Interviewer: How does a nanobody grip a site where a small hydrophobic patch lies among charged side chains, across a helix, a loop and a strand? That is the problem with this ACT domain-containing protein from Eubacteriales.

The target is: MKKKEEKLSYYLIEASAVPKVYKKIIETKELLARDPDISIAEAVSRVGLSRSTYYKYKDSIFRFRDIDTKRPVTIHAKLVDRKGVLSGLLQLVSELGANIITINQSIPTDGIALLTLSISTQNLSVSIEELVEKAAVTDGISSFEILQG

The starting nanobody is: QVKLEESGGGSVQTGGSLRLTCAASGRIDSNIIIGWFRQAPGKEREFVSGIFLSSGIAGYADSVKGRFTISRDNAKNTVDLQMNSLKPEDTAIYYCAAQEFRFVGTNEKDYEYWGQGTQVTVSS

A model of the two together, with the target as the first chain:
Amino acid sequence: MKKKEEKLSYYLIEASAVPKVYKKIIETKELLARDPDISIAEAVSRVGLSRSTYYKYKDSIFRFRDIDTKRPVTIHAKLVDRKGVLSGLLQLVSELGANIITINQSIPTDGIALLTLSISTQNLSVSIEELVEKAAVTDGISSFEILQG
Amino acid sequence: QVKLEESGGGSVQTGGSLRLTCAASGRIDSNIIIGWFRQAPGKEREFVSGIFLSSGIAGYADSVKGRFTISRDNAKNTVDLQMNSLKPEDTAIYYCAAQEFRFVGTNEKDYEYWGQGTQVTVSS
């Protein structure tokens, strides 16, 4: 069920200020994650929570770290159609510790090729911002944009 | 808002060295790229080197890698281009330029502020 006008929004709350019932939601999730054989009924019972309260809040209350996702970063770039430009970009990205997942380059139009690159950034030796800056001063790259990043 | 003035140009023989300086004045905000561009007679202006003032991250055109070094001095608000092993094809008017970074630092049309240019001549 989705309501276009009601966007998902979240608050950050210091753990000590969180009502006890919401802490029990987190405790229940962690218990279920540690023991794959435990039922939800047993988990909520151990924590002192009702099953109905658990279902009411389980998709709304998270530990801050659990919001972070490790999905690939997508890059759109425009490359000058010149020998060595694509390989130079791939070498730069790889040397900084990114794992290249997909590469899609268009046939050049008016001397410019469009590139879509997906990378894993979990082993980057620099920040994403530094990667963008290095690409921005690399010859042959006429645009470099990180999507959803 | 930003004013740029180049200095250090001149004439040298092949294999010589020159150091260009770009002095920036006015408001210097974070995330500024200072770029060097050059225009040889009868040619389009081309990217030579660029540097982010805040991070010091720098890049070079392929034609000058290994020979040119760009550096910054934030205390003096200057950016230097050390040009070694100069060749006759490096002969050009060299321009310092600045942009507030939004896209890339290698495309001259994204630069808002330009110096007057300084002539570099490399003889055989």

Designer: The structures and binding effects, however plausible, are all computed rather than measured. Numbering is sequential, with no antibody scheme, so residues above 124 are always the target's. Initially, the binder's CDR2 lies on the helix around Glu133 and Val137, while CDR3 reaches the strand at Ser142.

Interviewer: Do Ile33 to Leu, Phe52 to Trp, Phe103 to Ile and Asp110 to Asn leave affinity intact?

Designer: Predicted affinity actually increases. In CDR1, Leu33 gains contact with Val137. Trp52 gives up that contact but adds a hydrogen bond, impossible for a phenyl ring, to the Glu133 backbone. In CDR3, Ile103 settles against Glu145 and Asn110 bonds to the Ser142 backbone, although Phe101 leaves the helix. No single substitution can claim the credit, and all four enter the parent sequence.

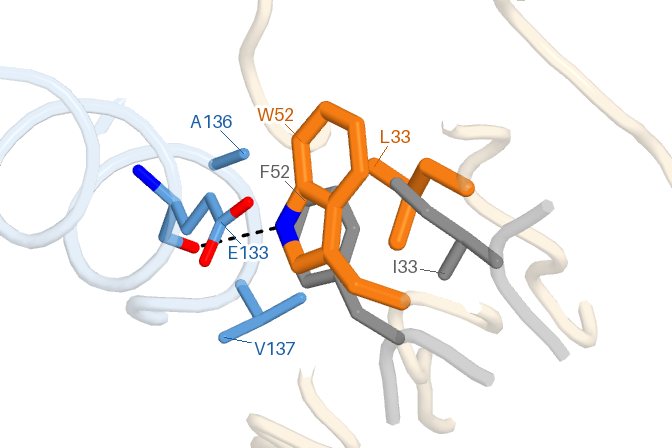
Phe52 to Trp and Ile33 to Leu, with old side chains gray, new ones orange, and target Glu133, Ala136 and Val137 blue. Only one of the repeated predictions is pictured each time, with dashes for its possible hydrogen bonds; only those that persist from model to model count as bonds in the text.

Interviewer: Tighter or looser after Ile103 to Phe and Gly105 to Tyr?

Designer: Far looser, by prediction, with no reliable placement of the binder. Gly105 sits beside Ala136 and the target strand, where a ring probably cannot fit.

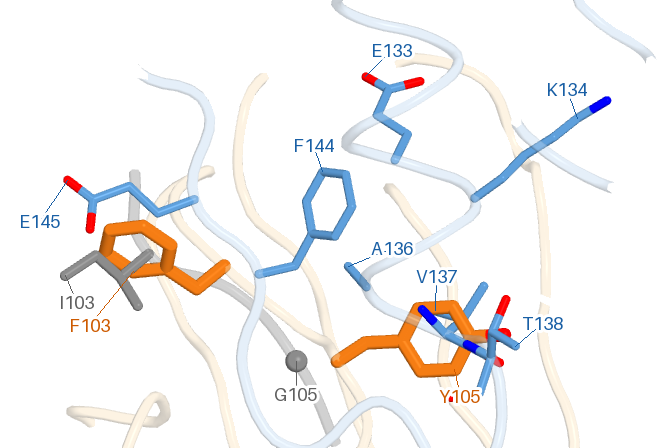
Ile103 to Phe and Gly105 to Tyr, overlaid on the parent pose near target Ala136 and Glu145.

Interviewer: Is complex formation favoured by Val104 to Thr and Gly105 to Ser?

Designer: Strongly disfavoured, in the model. Both add hydrogen bonds to the target strand's backbone, but position 104 stops packing against Phe144, and Leu33 loses Val137. The new bonds may not repay the cost of burying hydroxyls.

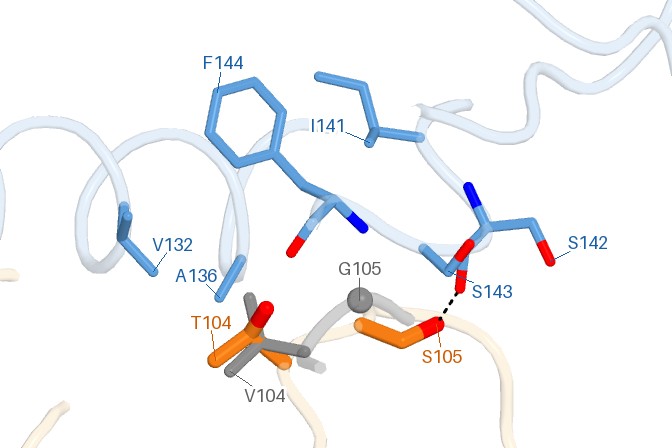
Val104 to Thr and Gly105 to Ser beside target Ala136, Ser142 and Phe144.

Interviewer: Does binding survive Ile57 to Lys, Gly59 to Asn, Thr106 to Trp and Asn107 to Leu?

Designer: No, predicted binding weakens sharply, and the pose is uncertain. In the parent sequence, Ile57 rests on the helix while Thr106 and Asn107 bond to Ile141 and Ser142, so two anchors may be disturbed together.

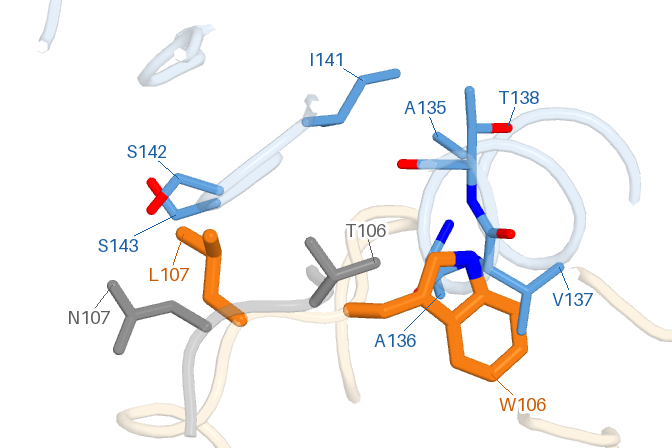
Thr106 to Trp and Asn107 to Leu, overlaid on the parent pose near target Val137, Ile141 and Ser142.

Interviewer: If the binder carried Gly50 to Phe and Ala58 to Arg, would binding strengthen?

Designer: It is expected to weaken greatly instead, with no dependable pose. Both small CDR2 residues graze Val137, so larger ones may hold the helix away.

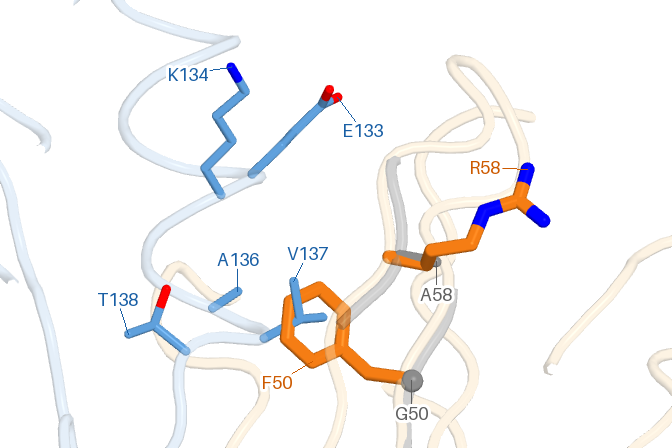
Gly50 to Phe and Ala58 to Arg, overlaid on the parent pose near target Val137.

Interviewer: Against the parent sequence, does a mutant with Gly50 to Ser, Ala58 to Pro, Val104 to Ile and Gly105 to Phe bind better?

Designer: No, computed binding declines steeply. Crowding where Val104 pairs with the Phe144 backbone is plausible, but there is no trustworthy structure to show it.

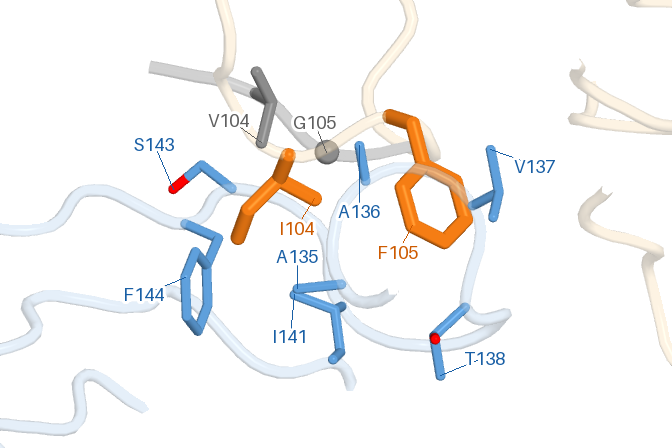
Val104 to Ile and Gly105 to Phe, overlaid on the parent pose near target Ala136 and Phe144.

Interviewer: Is affinity intact after Ile32 to Leu, Trp52 to Phe, Ser54 to Arg and Asn107 to Ser?

Designer: No, predicted affinity drops. The indole's bond to Glu133 disappears, position 107 releases Ser142, and Leu33 and Ile103 lose their packing. Positions 32 and 54 make no lasting contact before or after.

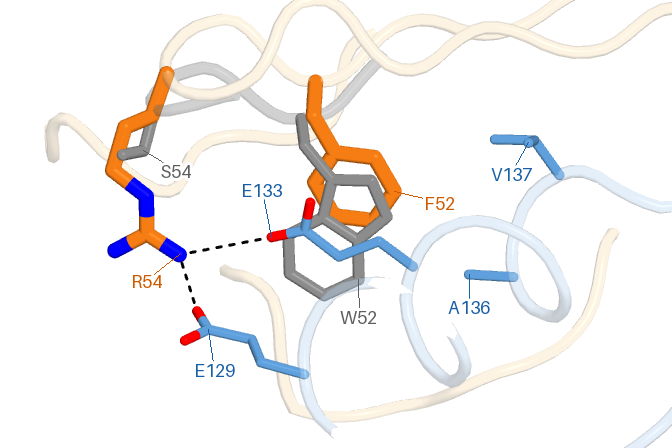
Trp52 to Phe and Ser54 to Arg, with target Glu133, Ala136 and Val137.

Interviewer: Tighter or looser with only Ser54 to Arg and Asn107 to Ser?

Designer: Tighter, in the model, and both join the parent sequence. Ser107 keeps the backbone pairing and packing with Ser142, but a few hydrogen bonds vanish and Arg54 finds no steady partner, so contacts don't explain the gain. The previous mutant's loss thus points to Leu32 or Phe52, more likely Phe52, which touches the target.

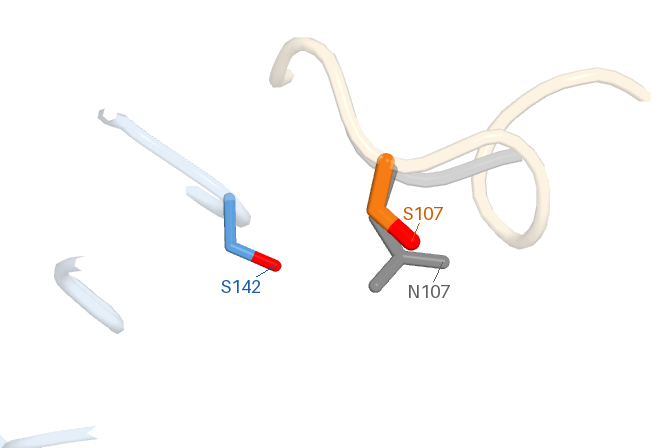
Asn107 to Ser beside target Ser142.

Interviewer: Do Leu33 to Ser and Ser107 to Thr favour or disfavour the complex?

Designer: They are predicted to disfavour it heavily, leaving the pose unresolved. Serine offers Val137 little hydrophobic surface, and threonine's branch may hinder pairing with Ser142.

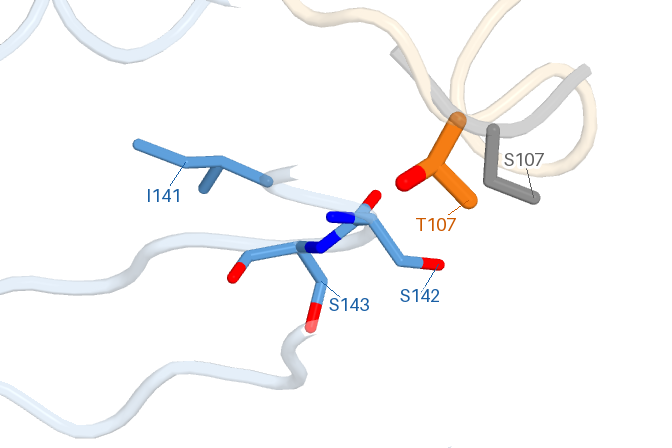
Ser107 to Thr, overlaid on the parent pose near target Ser142.

Interviewer: Does binding withstand Gly50 to Ile and Ile103 to Tyr?

Designer: No, modelled binding is far weaker, with no clear arrangement. Isoleucine may crowd Val137, while tyrosine may fit poorly against Glu145.

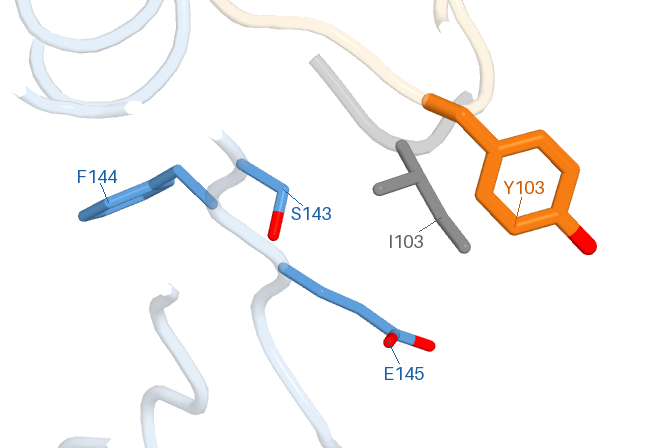
Ile103 to Tyr, overlaid on the parent pose near target Phe144 and Glu145.

Interviewer: Would Gly59 to Arg and Ile103 to Leu strengthen binding?

Designer: No, the prediction is much weaker binding and a doubtful pose. Gly59 just brushes Val137, so arginine may lack room, though leucine could also spoil the fit against Glu145.

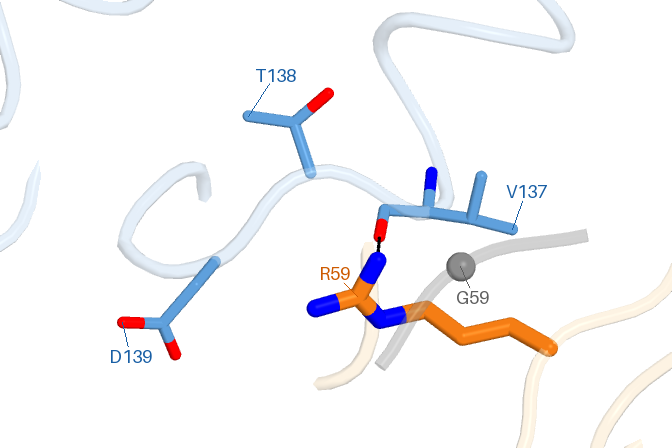
Gly59 to Arg near target Val137, Thr138 and Asp139.

Interviewer: Do Gly59 to Leu and Ser107 to Ile improve on the parent sequence?

Designer: No, expected binding falls a long way, and no convincing pose emerges. Added bulk beside Val137, or branching beside Ser142, could be responsible.

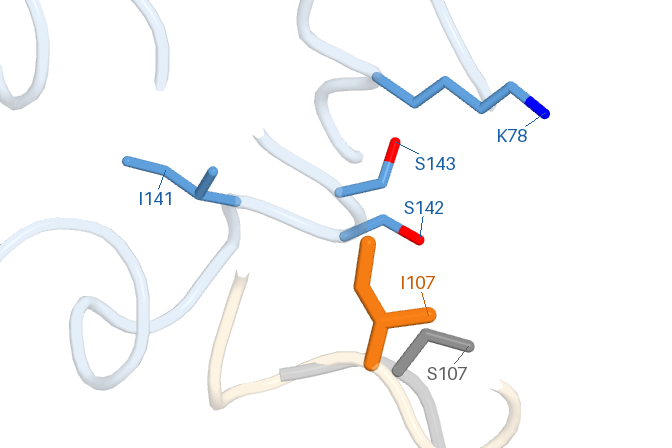
Ser107 to Ile, overlaid on the parent pose near target Ile141 and Ser142.

Interviewer: Do Phe101 to Met and Thr106 to Asp preserve affinity?

Designer: No, computed affinity drops sharply. Asp106 loses threonine's packing against Val137 and puts negative charge near Asp139, a likely repulsion despite a new bond to the Gly140 backbone. Leu33 and Ile103 also lose their packing, while position 101 stays disengaged.

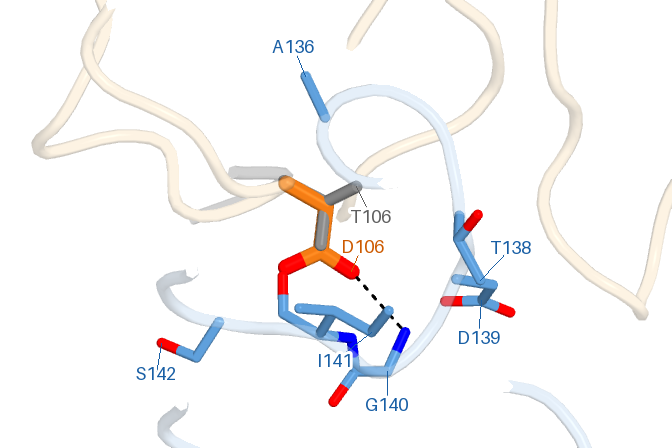
Thr106 to Asp near target Asp139 and Gly140, with the old binder overlaid on the new pose.

Interviewer: Tighter or looser after Ser55 to His and Gly105 to Thr?

Designer: Much looser, by prediction, without a credible pose. Histidine may not reproduce Ser55's hydrogen bond to Glu133, and threonine probably crowds the space by the target strand.

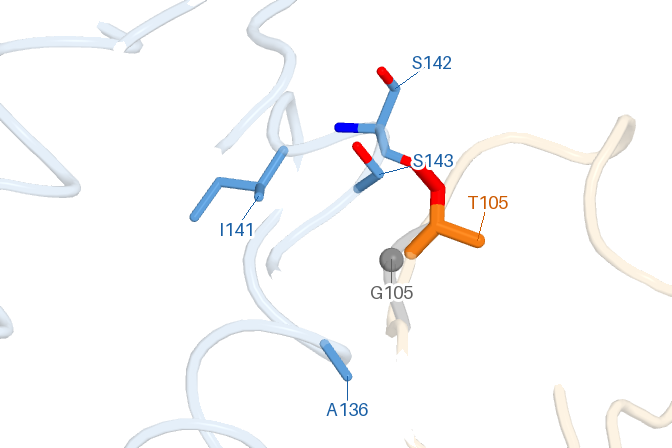
Gly105 to Thr among target Ala136, Ile141, Ser142 and Ser143.

Interviewer: Is the complex favoured by Ala58 to Trp and Thr106 to Trp?

Designer: Strongly disfavoured, as modelled. Trp58 only skims the helix. Trp106 lies along the target loop and bonds to the Thr138 backbone, but loses Val137 and the hydroxyl's bond to Ile141. Broader contact apparently cannot replace threonine's fit, though Trp58 may share the blame.

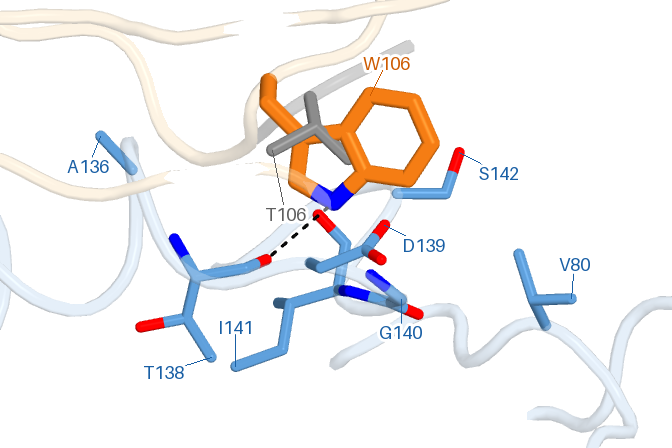
Thr106 to Trp beside target Thr138, Asp139, Gly140 and Ile141.

Interviewer: Does binding survive Asn31 to Arg and Gln99 to Asn?

Designer: Yes, and it is predicted to improve, so both are kept. Position 31 in CDR1 trades a faint contact with Glu133 for one with Glu129, perhaps gaining electrostatic attraction. Position 99 has no steady partner either way. Thr106 regains a backbone bond with Ser142 while Leu33 loses Val137, so the cause remains uncertain.

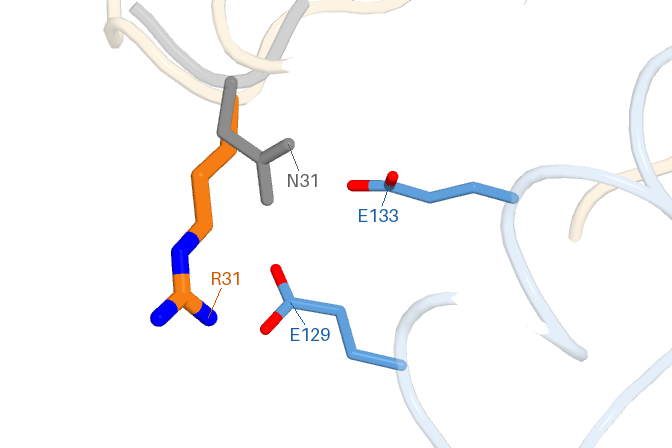
Asn31 to Arg near target Glu129 and Glu133.

Interviewer: Which design comes out best?

Designer: That last mutant, with a confidently modelled interface and far better predicted binding than the start.

Its sequence is: QVKLEESGGGSVQTGGSLRLTCAASGRIDSRILIGWFRQAPGKEREFVSGIWLRSGIAGYADSVKGRFTISRDNAKNTVDLQMNSLKPEDTAIYYCAANEFRIVGTSEKNYEYWGQGTQVTVSS

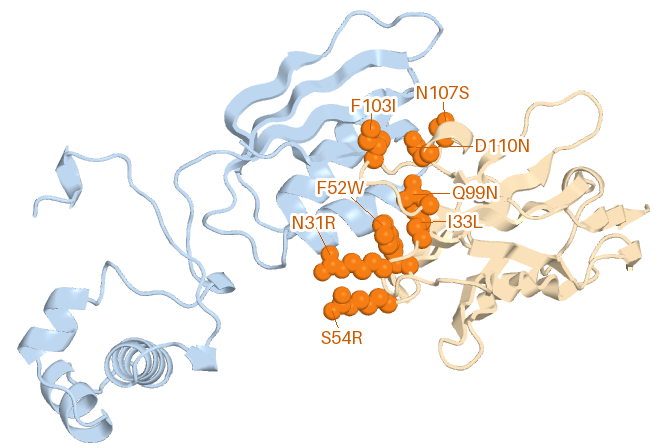
The final complex, with the target pale blue, the binder pale orange and side chains that differ from the start as orange spheres.

Interviewer: What does this target want from a binder?

Designer: The predictions favour two grips. On the helix, they favour hydrophobic packing from binder Phe47, Trp52 and Ile57, with Trp52 and Ser55 donating hydrogen bonds to Glu133. Along the loop and strand, they favour backbone pairing through compact residues: hydrophobic Val104, hydroxyl-bearing Thr106 and small Ser107. Binder Asn110 adds a bond to Ser142, while Ile103 packs against Glu145 and Arg102 forms a salt bridge with it.

They argue against enlarging binder Gly50, Ala58, Gly59 or Gly105, against branching next to the backbone at 107, and against acid or bulk at 106. Those substitutions always come with others, so each warning is an inference.